# Side-chain replacements in a minibinder against a HicB-like antitoxin

The target was the HicB-like antitoxin of toxin-antitoxin system domain-containing protein from Chloroflexota.

Target sequence: MSKPFHVIRDSIVLEFRREPEGGYTVTVPALPGCLTYGESFEEAMSRIDDAIAGWLAVAKEEDFPILVGEAF

Starting binder sequence: SRRRRERARRQLRELARRLRAGEPLDADALLREAKRLLRQHEEDRGLAPAVYMALREGVKLLGAEGEGKSKRERNASAAHAIEAVVRRLAQ

The predicted pose of the binder on its target:
């Protein structure tokens, strides 16, 4: 299992993991379940913005607790 | 709880296995599974969102986000997304 690495963009930490078959899985530790996959670093990086936007939209619709107490 | 997280991990691993085996899991079927899992785990506020969002990403990779790729490649990409959540639930 490959080691993950981190990229900070727009004050958000992104966690990249190279997959054994190629490509990258990107997760957002601050947003549980926010992730995507791309065959290249650039593709994964471009897709994660949409995943974040989608996560926030669903969290608002489903009343996830991120707006009230992101802390713990 | 740890028990609920372990059950969710097993369910997600099975979905990933079905995708990699080429079972006829289309976007609608995967979305139905996502809603079922969300309901089963709704009391775990950290678990239910993670499971739901990962399966929604799988739906995107099976469909429009995977346009131009073979069904096998789309299934593998969706499986990668689901497996990423499984890894996080183990931690």
């Amino acid at each position: 299992m490959s080691k993950p690495f981190h990229v900070i963009r727009d004050s958000i930490v992104l966690e990249f993991r190279r997959e054994p078959e190629g490509g990258y899985t990107v997760t957002v530790p601050a947003l549980p379940g926010c992730l995507t996959y791309g065959e290249s670093f650039e593709e994964a990086m471009s897709r994660i913005d949409d995943a974040i936007a989608g996560w926030l939209a669903v969290a608002k619709e489903e009343d996830f607790p991120i707006l009230v107490g992101e802390a713990f | 709880s740890r028990r609920r997280r372990e059950r969710a991990r097993r369910q997600l691993r099975e979905l990933a296995r079905r995708l990699r085996a080429g079972e006829p899991l289309d976007a609608d079927a995967l979305l139905r599974e996502a809603k079922r899992l969300l309901r089963q785990h709704e009391e775990d506020r950290g678990l239910a969102p993670a499971v739901y969002m990962a399966l929604r990403e799988g739906v995107k990779l099976l469909g429009a986000e995977g346009e131009g790729k073979s069904k096998r490649e789309r299934n593998a990409s969706a499986a990668h997304a689901i497996e990423a959540v499984v890894r996080r639930l183990a931690q």

Every structure and binding outcome here was computed, and none was measured.

## Pro49Phe

The first variant replaced Pro49, in the binder's third helix, with phenylalanine. The starting design had no reliable placement on the target, so the proline had no partners to name. The way I see it, Pro49Phe was a large gain for predicted binding.

Phe49 settled against the target's Trp55, Val58, Ala59 and Phe64. An aromatic ring suits such a hydrophobic patch, and removing a proline may also have steadied the helix. This variant became the running best.

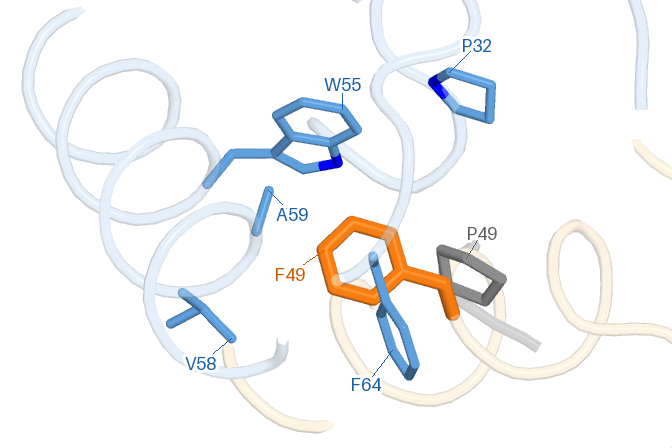
Pro49Phe beside target Trp55, Val58, Ala59 and Phe64, with the old side chain in gray, the new one in orange and target residues in blue. In every panel, a dashed line is a polar contact in that particular model; the description keeps to bonds found in a majority of the models.

## Ala76Arg

Ala76, in the binder's fourth helix, had no consistent contact with the target before it became arginine. In this model, Ala76Arg appeared to leave the binder about as good at binding the target as before.

The arginine formed salt bridges with target Glu21 and Glu39 and hydrogen bonds to Tyr37 and the Glu21 backbone. Binder His80 also gained a hydrogen bond to Glu21. These polar contacts may only have repaid the cost of shedding water and pinning down a flexible side chain. Alanine stayed.

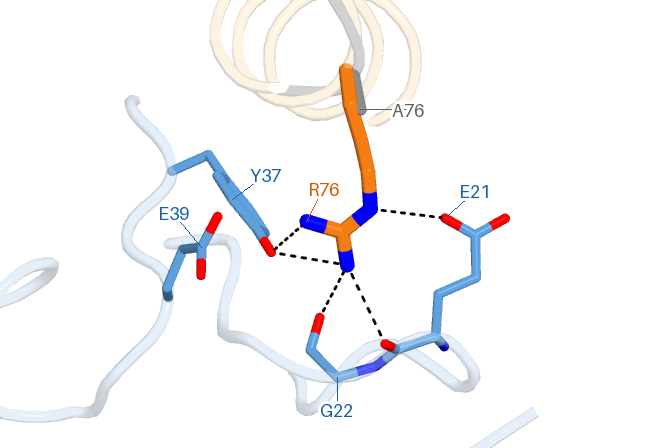
Ala76Arg with target Glu21, Tyr37 and Glu39.

## His80Gln

The binder's His80, on the fourth helix, rested against target Glu19 and Tyr37, and this variant made it glutamine. In terms of predicted binding, His80Gln was a large step backward from the running best.

The binder could no longer be placed with confidence. Glutamine can form hydrogen bonds much as histidine can, so the flat ring may have been what suited the surface beside Tyr37. The replacement was dropped.

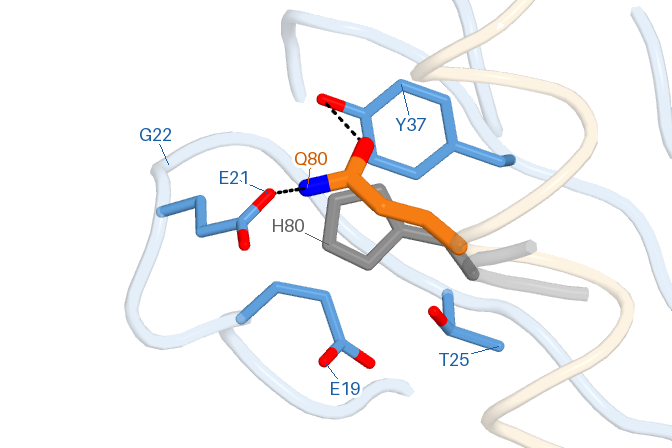
His80Gln near target Glu19, Glu21 and Tyr37.

## Arg87Lys

Lysine took the place of Arg87, a fourth-helix binder residue that formed a salt bridge with target Glu19 and a hydrogen bond to Thr25, close to the similarly charged Arg17. Here is the call for Arg87Lys: predicted binding was sharply down.

Lysine only grazed target Arg17 and Glu19. Positive charge alone seemed insufficient, probably because arginine's broad guanidinium group could span Glu19 and Thr25 together. Arginine was kept.

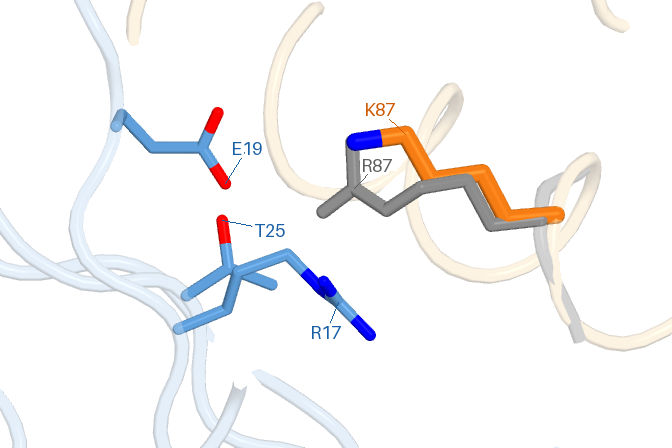
Arg87Lys with target Arg17, Glu19 and Thr25.

## Met53Gln

Met53, in the binder's third helix, lay against target Gly33, Trp55 and Val58 and was changed to glutamine. The way I see it, Met53Gln was a heavy loss for modelled binding.

Glutamine touched the same residues and added a hydrogen bond to the Trp55 backbone, while binder Ala54 lost contact with target Leu35. Burying a polar amide in this greasy patch likely cost more than the new bond returned, and methionine remained.

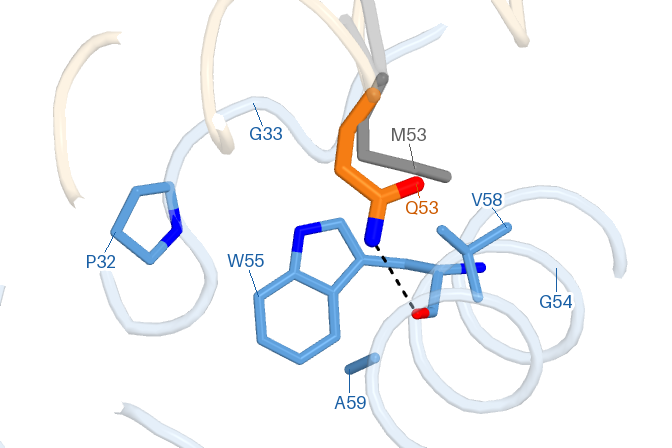
Met53Gln beside target Gly33, Trp55 and Val58.

## His80Ala

This variant trimmed binder His80 to alanine, removing the ring that leaned on target Glu19 and Tyr37. In this model, His80Ala appeared to leave the binder worse at binding the target.

Alanine still touched both residues, and binder Arg87 gained contact with target Arg17. However, binder Ala54 and Leu61 parted from target Leu35 and Arg47, respectively. Both replacements at position 80 suggested a preference for the ring, though the contacts did not explain why alanine did less harm than glutamine. Histidine stayed.

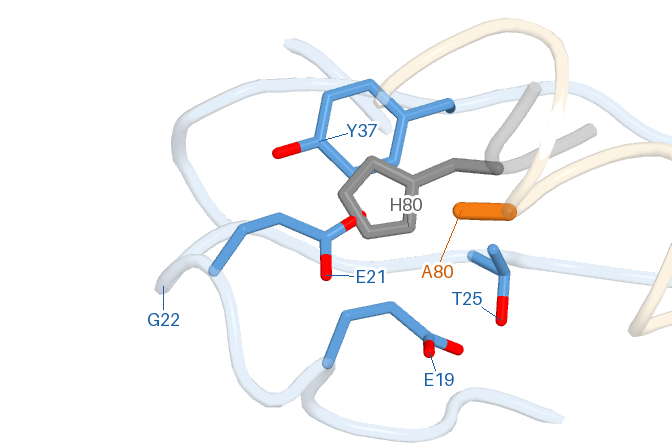
His80Ala with target Glu19, Glu21 and Tyr37.

## Ala84Lys

Ala84, on the binder's fourth helix, sat against target Thr25 and was replaced by lysine. In terms of computed binding, Ala84Lys was a major step backward from the running best.

No dependable binding arrangement emerged. A long, charged side chain probably could not fit where a methyl group had met the target's strand, and the variant was set aside.

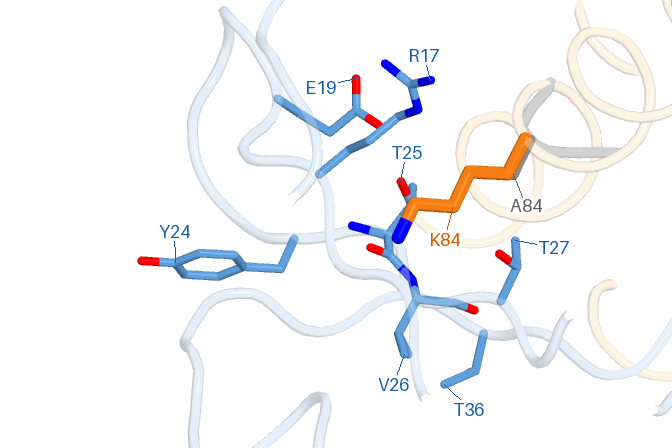
Ala84Lys laid onto the earlier design's pose, with target Arg17, Glu19, Thr25 and Thr27.

## Ala50Ser

Serine replaced the binder's Ala50, which touched target Pro32 from the third helix. Here is the call for Ala50Ser: predicted binding was down.

The Pro32 contact persisted, so the contacts alone did not explain the decline. One possibility is that the hydroxyl gave up water without finding a partner on proline's nonpolar ring. Alanine was retained.

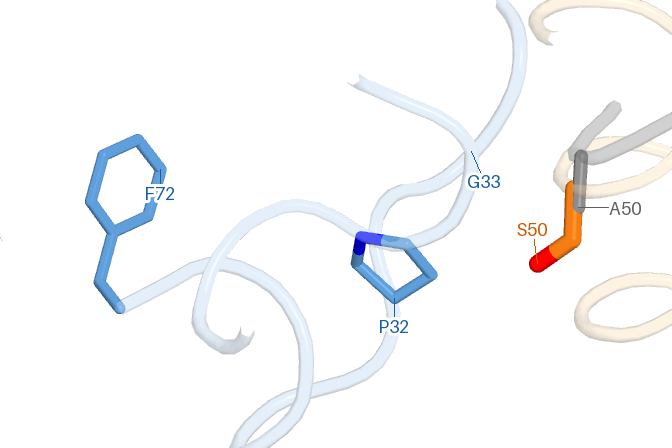
Ala50Ser near target Pro32, Gly33 and Phe72.

## Glu57His

The binder's Glu57, also on the third helix, lay against target Thr36 and hydrogen-bonded to it. This variant made it histidine. The way I see it, Glu57His was a large loss for predicted binding.

The binder's position on the target became uncertain. Histidine is shorter, stiffer and usually uncharged, so it may have been unable to reproduce the carboxylate's bond to Thr36. Glutamate stayed.

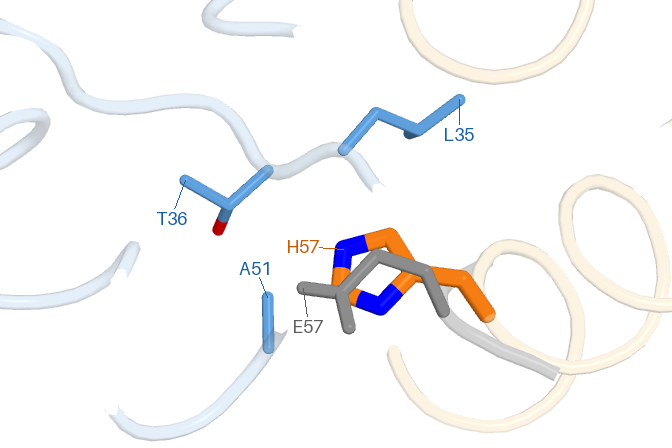
Glu57His with target Leu35, Thr36 and Ala51.

## Gly46Arg

Gly46, in the binder's third helix, only brushed target Leu67 before it was changed to arginine. In this model, Gly46Arg appeared to leave the binder much better at binding the target.

Arg46 lay against target Pro32, and binder Phe49 gained contact with target Glu62. Binder Glu65 gave up its salt bridge and backbone hydrogen bond with target Arg47. The benefit plausibly came from arginine's long hydrocarbon stem covering the proline, along with a firmer helix once glycine was gone. Pro49Phe/Gly46Arg became the running best.

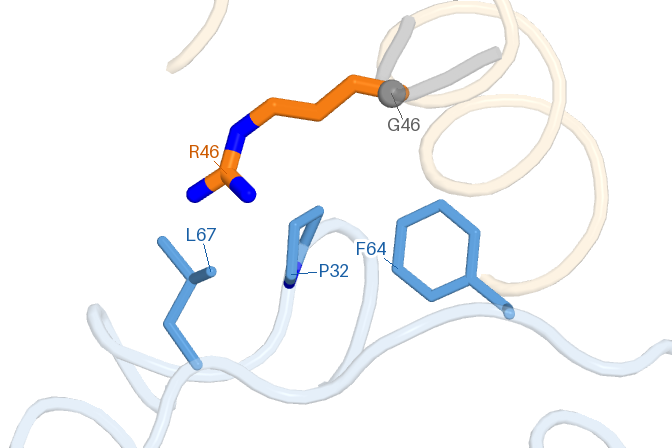
Gly46Arg beside target Pro32, Phe64 and Leu67.

## Ala84Ser

Binder Ala84, the neighbor of target Thr25, was this time replaced with serine. In terms of predicted binding, Ala84Ser fell far behind the running best.

Serine kept the Thr25 contact. Elsewhere, binder Glu57 picked up target Leu35, while binder Arg46 lost target Pro32. Taken with the lysine result, this suggested that position 84 needed to be nonpolar as well as small. Alanine remained.

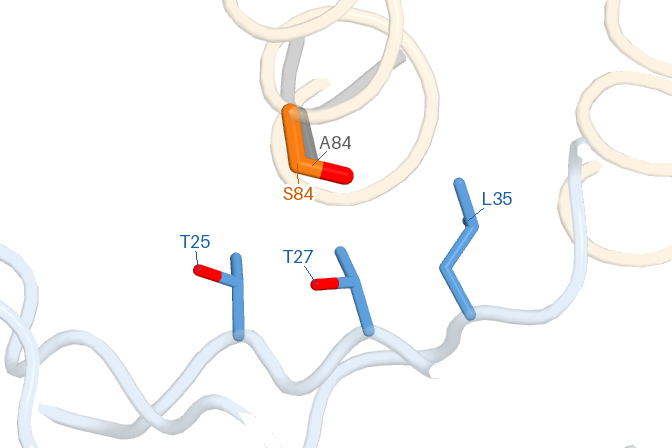
Ala84Ser with target Thr25, Thr27 and Leu35.

## Phe49Val

By now the binder's Phe49 touched target Trp55, Val58, Ala59, Glu62 and Phe64, and this variant substituted valine. Here is the call for Phe49Val: modelled binding was down.

Valine reached only Phe64, a target residue that binder Met53 now touched and binder Arg45 no longer did. Although hydrophobic, valine was probably too short to cover the patch, which implied that phenylalanine had offered more than the removal of proline. The ring was kept.

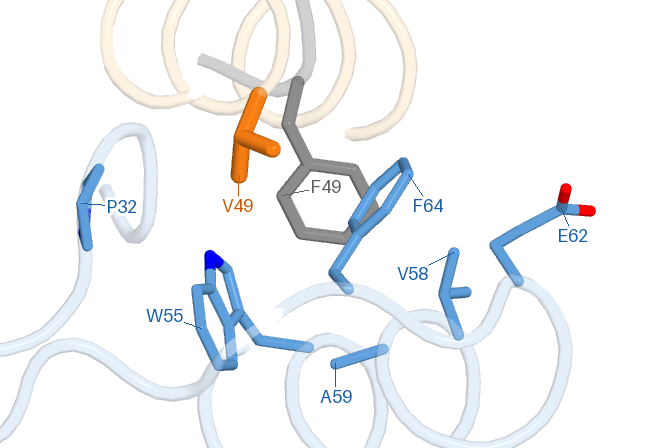
Phe49Val among target Trp55, Val58, Ala59, Glu62 and Phe64.

## Arg45Tyr

Tyrosine replaced Arg45, a third-helix binder residue that hydrogen-bonded to the backbone of target Glu62 and leaned on Phe64. The way I see it, Arg45Tyr was a loss for predicted binding.

Tyrosine preserved both interactions, while binder Ala84 lost contact with target Thr25. The local contacts offered no explanation, though the rigid ring may have shifted how the binder sat. Arginine stayed.

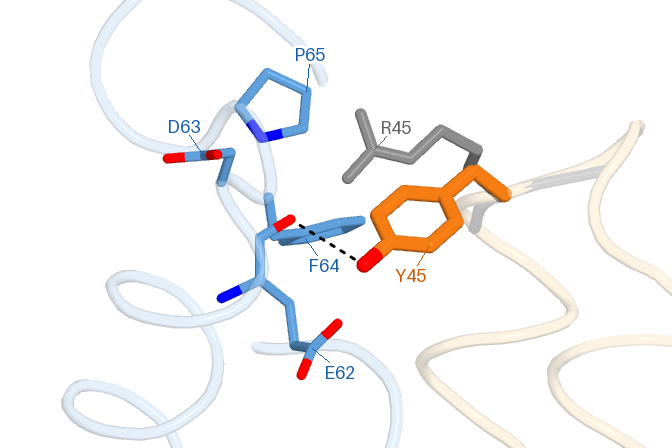
Arg45Tyr near target Glu62, Asp63 and Phe64.

## Arg88Asp

Arg88, on the binder's fourth helix, lay across target Thr27 and Pro29, and aspartate reversed its charge. In this model, Arg88Asp appeared to leave the binder neither noticeably better nor worse at binding the target.

Aspartate lost those contacts and sat near the negatively charged target Glu15. The backbone hydrogen bond between binder Ala54 and target Gly33 also disappeared. The contacts did not explain why this was tolerated, although water may have screened the charges. The running best kept arginine.

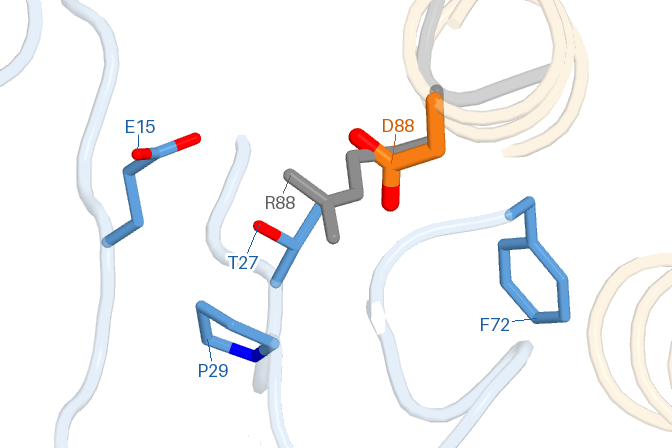
Arg88Asp with target Glu15, Thr27 and Pro29.

## Arg87Tyr

Binder Arg87 still bonded to target Glu19 and Thr25 near Arg17, and now also touched Met1. This variant made it tyrosine. In terms of expected binding, Arg87Tyr was a step backward from the running best.

Tyrosine made only glancing contact with target Arg17. Like lysine, it lost the salt bridge and the hydrogen bond, supporting the idea that this site favored arginine's combination of charge and shape. It was not carried forward.

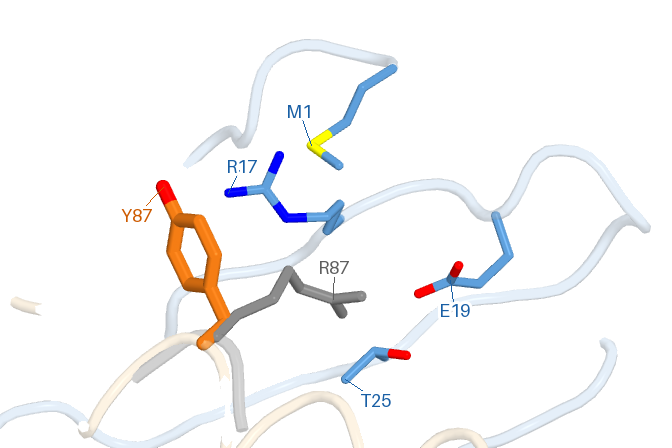
Arg87Tyr beside target Met1, Arg17, Glu19 and Thr25.

## Ala54Arg

Ala54, in the binder's third helix, touched target Leu35 and shared a backbone-to-backbone hydrogen bond with Gly33 before becoming arginine. Here is the call for Ala54Arg: predicted binding was down steeply.

The variant had no trustworthy placement on the target. Where backbones approach closely enough to bond, there is likely little room for so large a side chain. Alanine was retained.

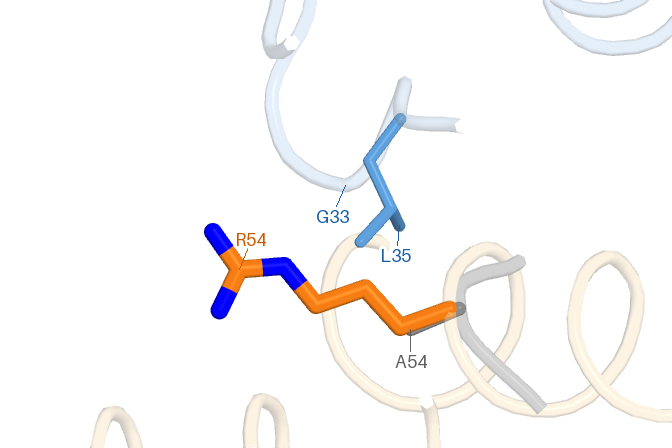
Ala54Arg with target Gly33 and Leu35.

## Val85Met

Methionine replaced the binder's Val85, which touched target Leu35 from the fourth helix. The way I see it, Val85Met was a gain for predicted binding.

Met85 kept Leu35 and also reached target Phe72. Binder Arg5 and Arg46 met that ring too, and Arg46 hydrogen-bonded to the backbone of target Glu70. Binder Arg45 and Phe49 lost their contacts with target Phe64 and Glu62, respectively. The longer nonpolar side chain probably helped form a seat for Phe72, and the replacement was kept.

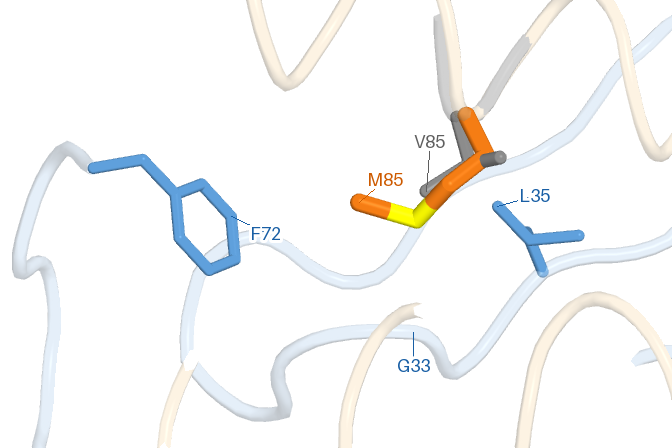
Val85Met near target Gly33, Leu35 and Phe72.

## Gly46Arg/Pro49Phe/Val85Met

The best design overall combined Gly46Arg/Pro49Phe/Val85Met. It had a confidently modelled interface and was predicted to bind far better than the start.

Final binder sequence: SRRRRERARRQLRELARRLRAGEPLDADALLREAKRLLRQHEEDRRLAFAVYMALREGVKLLGAEGEGKSKRERNASAAHAIEAMVRRLAQ

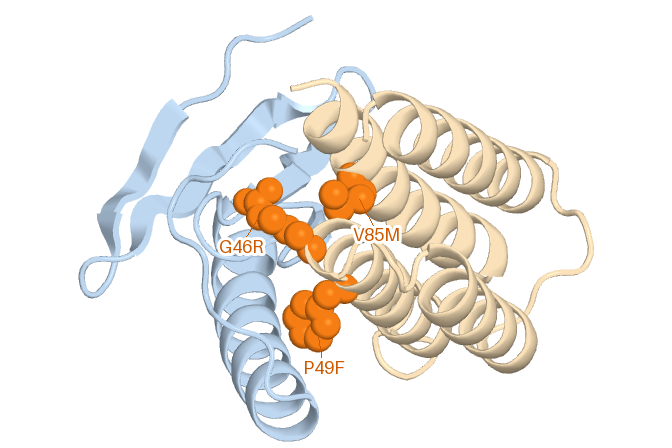
The whole final complex, with the target in pale blue, the binder in pale orange and the side chains of Gly46Arg/Pro49Phe/Val85Met as orange spheres.

## What this target wants from a binder

The predictions favored generous nonpolar cover from the binder's third and fourth helices. That meant an aromatic ring at position 49 and methionine at 53 over the target's Trp55 and Val58, arginine's long stem at 46 against target Pro32, and methionine at 85 reaching target Leu35 and Phe72. Binder positions 50, 54 and 84 did best as alanine, facing target Pro32, Leu35 and Thr25, respectively.

The favored polar residues were specific: binder Glu57 for target Thr36, binder His80 for target Glu19 and Tyr37, and binder Arg87 for target Glu19 and Thr25. Arginine also beat tyrosine at binder position 45, while the replacements at 76 and 88 made little difference.

The predictions argued against long, charged side chains at binder positions 54 and 84, polar groups at 50, 53 and 84, and a short side chain at 49. They also counseled caution with seemingly conservative swaps such as Arg87Lys, and gave no assurance that an added hydrogen bond or salt bridge would help.